# Fitting a minibinder to a MIP18 family-like protein

The binder covers a patch of strands and neighboring loops on its target, a MIP18 family-like domain-containing protein from Akkermansiaceae. Nonpolar side chains lie among polar and charged ones on this surface. Every structure and binding outcome here comes from computation, not experiment.

Target sequence: MLNEVVVLEQEATGVQIPGGNAITLPEGSRIYITQMLGNSITAATDIGLVRISRDEADRLGITPKEEEPSTLPPDASLEDRIWDTLKAIYDPEIPVDIVNLGLVYGVEVITHENGKSHIHILMTLTAPGCGMGPHLMAEAETRALALDGVETVDVEFVWDPPWNQEMMTEEAKMTLGLI

Starting minibinder, 75 residues long: LHGYYFAMLIVLAPNLSKEQMEIIVKALKNQIKQEKGLDEVSPKELEEELYKAAKEFGVSEKEYKEALKLIRKFQ

Structure prediction before any mutation:
């Protein structure tokens, strides 16, 4: 289905890229699937580029790739598990996860006496004012909360320093053809 | 890097079917409409975005010009 035209057999919901506005694609819409990375797909449609959630894609009979299992050892720290789960989050415009793109500036784990932890995630966007910011924030919060031992999560956007291309890993740059 | 999908169109153009090209071109034109508040996107406006993306992503002038011939058929 990646790089293929799909004809929707029922109405689909999603969000426009980059604005983040909710939209509905009618039954019979022809869409071109451009990305199937992380917890969503990206498609070119009559109204522009659209992000469709994994749950919605599954409902539509569009099977996203399964997430790869974690390669972390069983004794990995909670901090390591947070960084690992954040690698499942992809920028909707750039086919690179937010960790390799350099959008995650830091992770802080505060463990309470009850053994549960608060997670503080500092992250940014490739461009301030991008309408997809709240969706990335929500996904980071959701994934971090899903980890064992996490009680609360706070995701904070930071703009200093501003993101730039040098913050990408070498792997990301190679994937994009920049090196 | 906001030009990624425009660069993607350039790179993919020689291998796209007519249907695929039509859908992608229409999607990218609508993205320009939204970003710039335009009622219509002229061929010049689309080609301008394609040129910027080609420079940003290091697409050769030859590859850009070959792709542009194909893309112009849908404008």

Each variant is built on and compared with the reference, the best design so far. Mutations are always in the binder.

## 1. Tyr5His

In helix 1, Tyr5 rests against target Thr34, Leu49 and Glu93, and hydrogen-bonds to target Gln35 and the Pro92 backbone. What does a smaller ring do?

Predicted binding is much stronger, and this variant becomes the reference. His5 keeps the packing but hydrogen-bonds to target Thr34 instead, perhaps a better-placed partner.

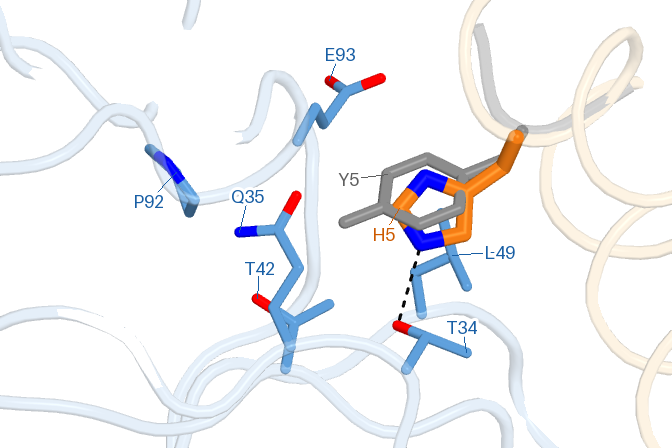
Tyr5His near target Thr34, Gln35 and Glu93, with the old side chain gray, the new one orange and target residues blue. Dashes in these pictures mark polar contacts in a single prediction; only those that persist from model to model count as bonds in the text.

## 2. Leu12Gln and Ile24Phe

Leu12 grazes target Tyr32, while Ile24 in helix 2 meets target Tyr32 and Ala44. How do an amide and an aromatic ring compare?

The pair is predicted to be helpful and is carried forward. Gln12 hydrogen-bonds to target Asn3 and Tyr32, and Phe24 lies against target Tyr32 and Thr34. Either the polar pairing or the broad ring could be responsible.

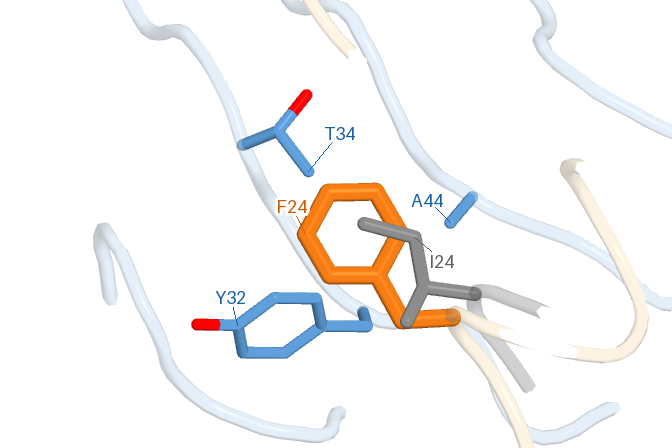
Ile24Phe beside target Tyr32, Thr34 and Ala44.

## 3. Lys26Tyr

Lys26 in helix 2 forms a salt bridge with target Asp46. Can tyrosine stand in?

This variant is predicted to bind far more weakly. Tyr26 finds no lasting contact, so the lost charge pairing is the likely cause.

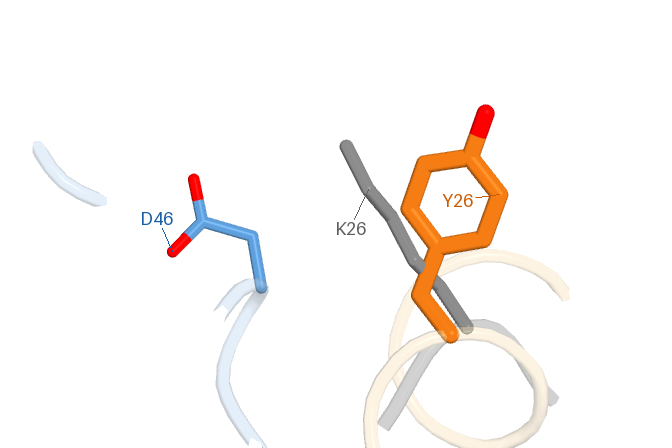
Lys26Tyr with target Asp46.

## 4. His5Arg and Phe57Arg

His5 hydrogen-bonds to target Thr34 and the Glu93 backbone, and Phe57 in helix 3 leans on target Leu178. What if both become arginine?

Predicted binding is weaker. Arg5 swaps the Thr34 bond for one to target Gln35, Arg57 trades packing for a bond to the target's Leu176 backbone, and binder Gln12 loses its hydrogen bonds. Any of these might contribute.

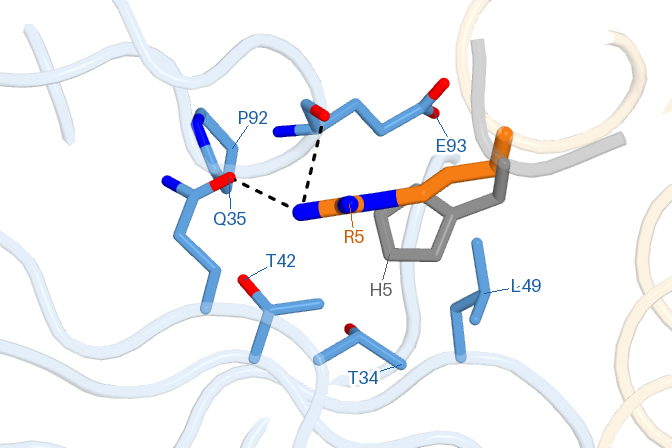
His5Arg among target Thr34, Gln35 and Glu93.

## 5. His2Tyr, Gln20Leu and Leu28Tyr

His2, in the opening loop, touches target Ala127. In helix 2, Gln20 meets target Tyr32 and bonds to the Asn3 backbone, while Leu28 contacts target Leu49. How does changing all three fare?

The result is a far poorer predicted binder, with no reliable placement on the target. There are therefore no contacts to explain the loss.

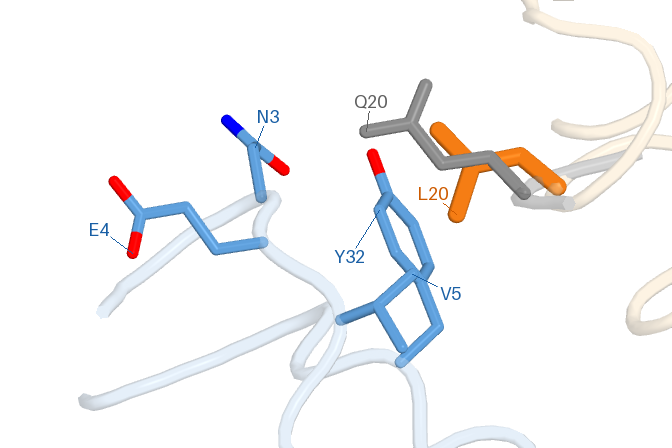
Gln20Leu near target Asn3 and Tyr32.

## 6. Leu1Phe and Glu19Tyr

Leu1, at the binder's tip, nestles against target Ile94, Trp163 and Met168. Glu19 in helix 2 touches target Val5 and pairs with the charge of Arg30. Do aromatic rings suit these sites?

Together they are predicted to be very harmful. Phe1 still reaches target Ile94 and Trp163, but Tyr19 only brushes Arg30. Losing that hold may be the cost, though Phe1 could share the blame.

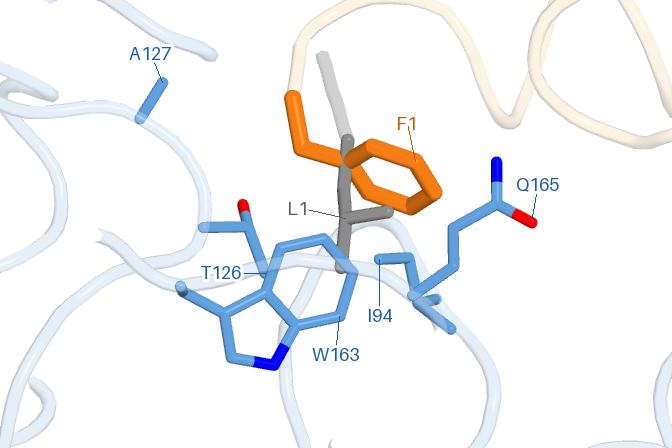
Leu1Phe near target Ile94 and Trp163, with the old binder laid onto the new pose.

## 7. Gln12Val and Ala27Ile

Gln12 hydrogen-bonds to target Asn3 and Tyr32, and Ala27 in helix 2 sits against target Ala44 and Gly48. What do branched, nonpolar side chains bring?

Predicted binding is much weaker, and the bound arrangement is uncertain. Valine cannot supply glutamine's hydrogen bonds, and isoleucine may crowd the target's backbone.

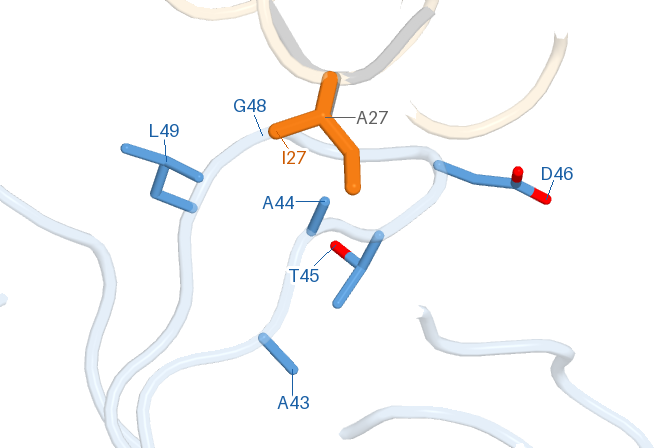
Ala27Ile near target Ala44 and Gly48, with the variant laid onto the earlier design's pose.

## 8. His2Asn

His2 lies against target Ala127. Does a smaller polar residue change anything?

The variant is predicted to bind more weakly. Asn2 shifts to target Glu93 and Ile94, while binder Leu1, His5 and Leu28 lose contacts. The shift may unsettle the surrounding interface.

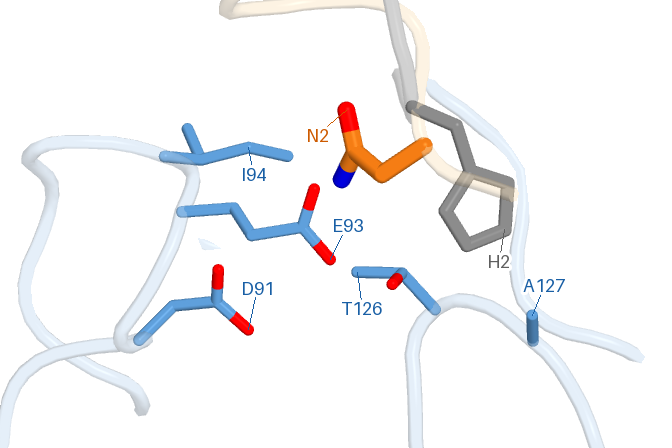
His2Asn with target Glu93, Ile94 and Ala127.

## 9. Tyr4Asn, Asn30Leu and Gly58Ala

Tyr4 in helix 1 covers target Pro95 and Leu176. Asn30 in helix 2 touches target Ile47 and bonds to the Asp46 backbone, and loop residue Gly58 skims target Gly177. What follows from replacing them?

The combination is predicted to be very harmful, and no dependable complex emerges. Removing both a packing ring and a hydrogen-bonding amide is a plausible cause, but the effects cannot be separated.

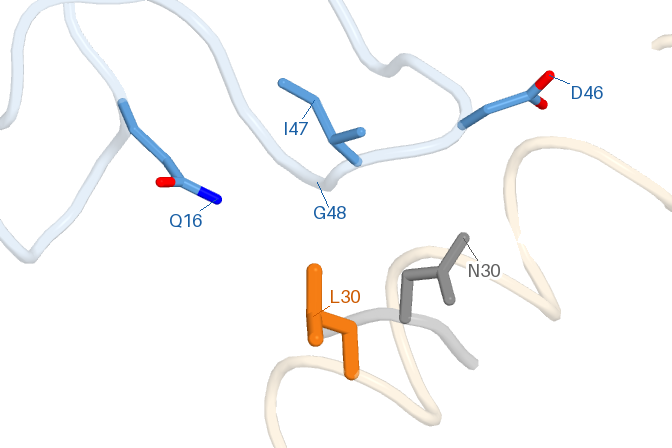
Asn30Leu beside target Asp46 and Ile47.

## 10. Val11Arg, Gln20Ala and Glu35Ile

Val11 in helix 1 has no regular target partner. Gln20 meets target Tyr32 and bonds to the Asn3 backbone, and Glu35 in helix 2 grazes target Pro18. Which way does this combination go?

It is predicted to bind more tightly and becomes the reference. Ala20 stays against Tyr32 without the hydrogen bond, Arg11 and Ile35 make no persistent target contact, and binder Ile23 now reaches target Ile31. Helix 2 may settle more snugly, but the contacts do not clearly explain the gain.

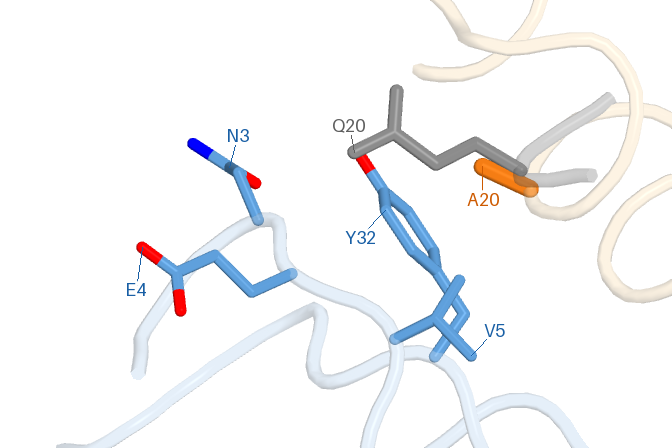
Gln20Ala near target Asn3 and Tyr32.

## 11. Ala20Lys and Phe24Ala

Both residues touch target Tyr32, and Phe24 also covers target Thr34 and Ala44. What if bulk moves from position 24 to position 20?

Predicted binding is weaker. Lys20 bonds to the target's Asn3 backbone, but Ala24 reaches only Tyr32, and binder Gln12 loses its hydrogen bonds. The new bond probably cannot offset those losses.

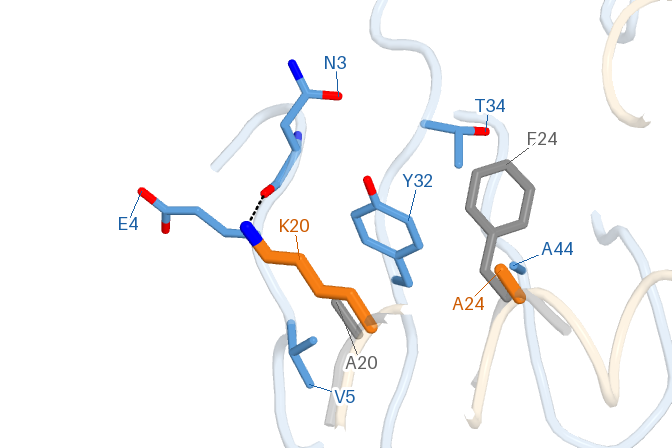
Ala20Lys and Phe24Ala with target Asn3, Tyr32, Thr34 and Ala44.

## 12. His2Met, Gln34Asn and Phe57His

His2 now only skims the target. Gln34 in helix 2 touches target Gln16 and bonds to the Ile47 backbone, while Phe57 rests on target Leu176 and Leu178. Do substitutes of roughly similar size serve?

They make a poorer predicted binder. Asn34 keeps the bond but loses Gln16, and Met2 and His57 make only glancing contact. Thinner packing may be the reason.

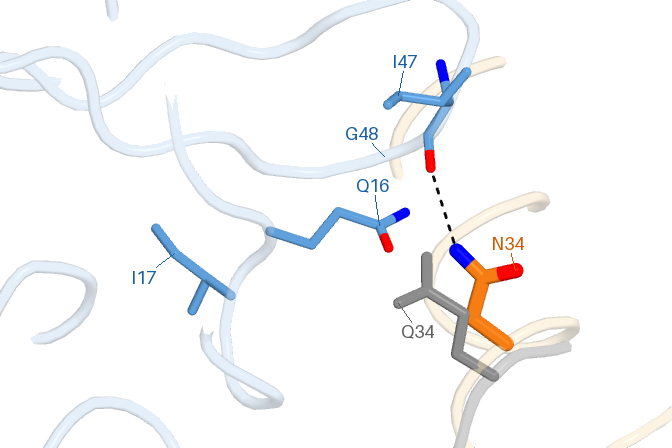
Gln34Asn beside target Gln16 and Ile47.

## 13. Tyr4Leu and Gln34Met

Tyr4 lies on target Pro95 and Leu176, and Gln34 bonds to the target's Ile47 backbone. How do nonpolar replacements perform?

Predicted binding is far weaker. Leu4 keeps the packing and adds target Ile94, but Met34 loses the backbone bond, and binder His5 and Gln31 lose theirs to target Glu93. Nonpolar contact seems a poor exchange for these bonds.

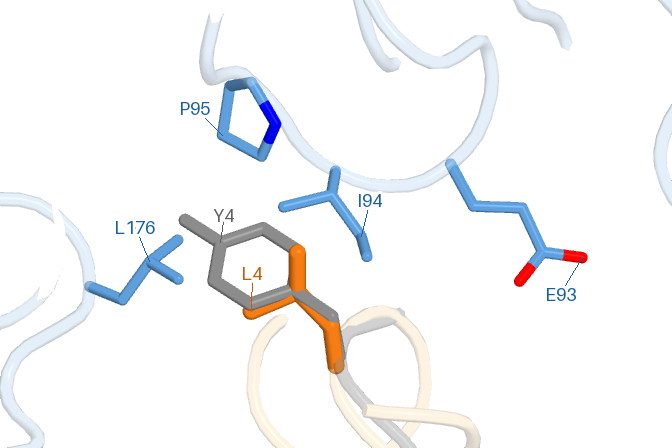
Tyr4Leu among target Ile94, Pro95 and Leu176.

## 14. His2Arg, Leu16Ile and Glu19Gln

His2 brushes target Pro18, Glu93 and Ala127, loop residue Leu16 contacts target Tyr32, and Glu19 forms a salt bridge with target Arg30. What is the net effect of these swaps?

They are predicted to be harmless but bring no gain, so the reference stays. Arg2 settles on Pro18, Ile16 eases away from Tyr32, and Gln19 still touches target Val5 and Arg30. Binder Glu22 takes over the salt bridge, which may compensate.

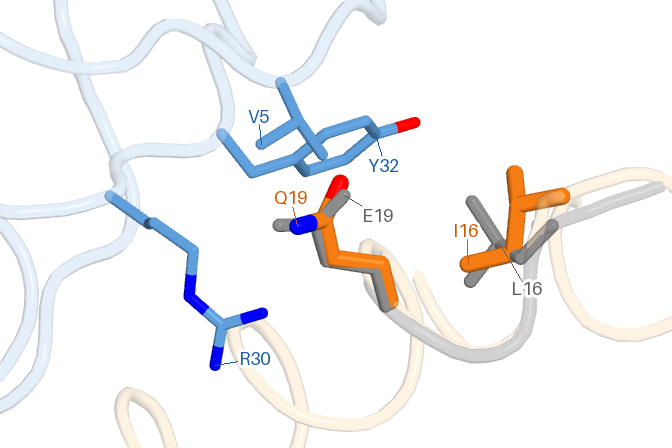
Glu19Gln and Leu16Ile with target Val5, Arg30 and Tyr32.

## 15. Leu28Trp

Leu28 sits against target Leu49. What happens with a much larger hydrophobic side chain?

The mutation is predicted to be harmful. Trp28 holds no stable target contact, and binder Gln31 loses its bond to target Glu93. The rigid ring probably cannot fit where leucine does.

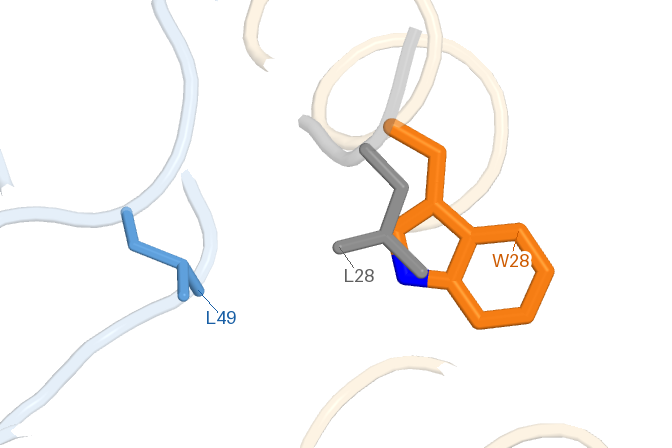
Leu28Trp with target Leu49.

## 16. Gln12Trp, Leu16Val and Ala27Leu

Gln12 and Leu16 both engage target Tyr32, while Ala27 faces target Ala44 and Gly48. How does the interface respond to resizing them?

This variant is predicted to bind far more weakly and cannot be placed with confidence. As in variant 7, lost hydrogen bonds at position 12 and crowding at 27 are both plausible causes.

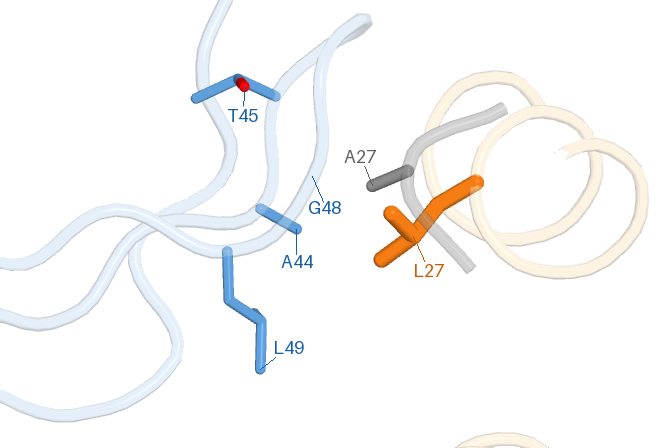
Ala27Leu near target Ala44, Gly48 and Leu49.

## 17. Lys26Asn, Ala27Val and Gln31Leu

Along helix 2, Lys26 pairs with target Asp46, Ala27 meets target Ala44 and Gly48, and Gln31 touches target Leu49 and bonds to Glu93. What does a less polar stretch do?

Predicted binding is much weaker. Val27 and Leu31 both contact Leu49, but the salt bridge and hydrogen bond are gone. Variant 3 suggests that losing Lys26 could explain much of this.

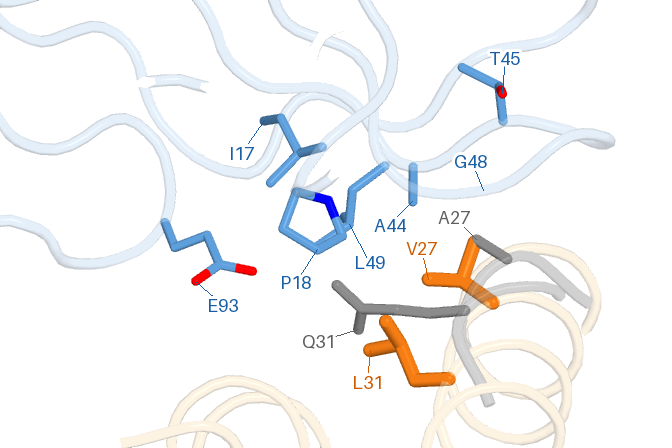
Ala27Val and Gln31Leu with target Ala44, Gly48, Leu49 and Glu93.

## 18. His5Tyr

His5 bonds to target Thr34 and the Glu93 backbone. With other positions now changed, how does the original tyrosine compare?

It gives a poorer predicted binder. Tyr5 again bonds to target Gln35 and the Pro92 backbone, and binder Gln31 loses its bond to Glu93. The compact histidine appears better suited to this polar network.

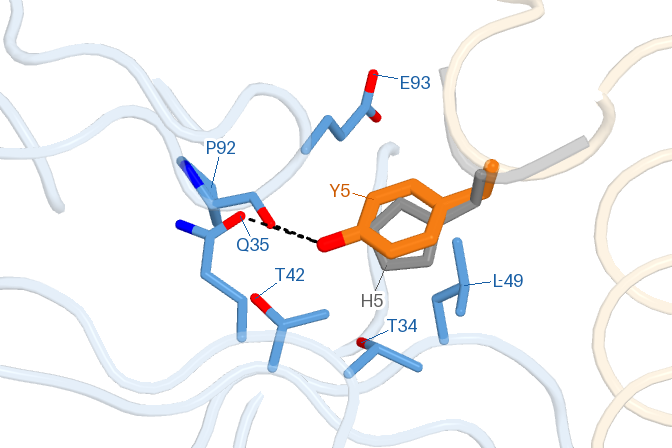
His5Tyr among target Thr34, Gln35, Pro92 and Glu93.

## What the target wants

The best design is variant 10, predicted to bind far more tightly than the start. It carries Tyr5His, Val11Arg, Leu12Gln, Gln20Ala, Ile24Phe and Glu35Ile.

Final sequence: LHGYHFAMLIRQAPNLSKEAMEIFVKALKNQIKQIKGLDEVSPKELEEELYKAAKEFGVSEKEYKEALKLIRKFQ

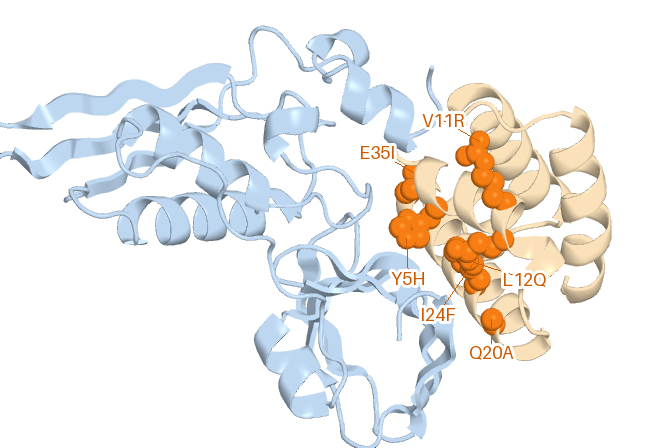
The final complex, with the target pale blue, the binder pale orange and side chains that differ from the start as orange spheres.

Single mutations give the clearest lessons. The predictions favor histidine at binder position 5, bonding to target Thr34, lysine at 26 opposite target Asp46, and leucine over tryptophan at 28 against target Leu49. They also prefer histidine to asparagine at position 2.

Combined mutations support more tentative advice. Around target Tyr32, the predictions favor a hydrogen-bonding Gln12, a small Ala20 and an aromatic Phe24. They favor rings at binder positions 4 and 57 near target Leu176, amides at 30, 31 and 34 to bond with the target's loops, and an acidic partner for target Arg30. They disfavor enlarging binder Ala27 and trading well-placed polar contacts for hydrophobic bulk.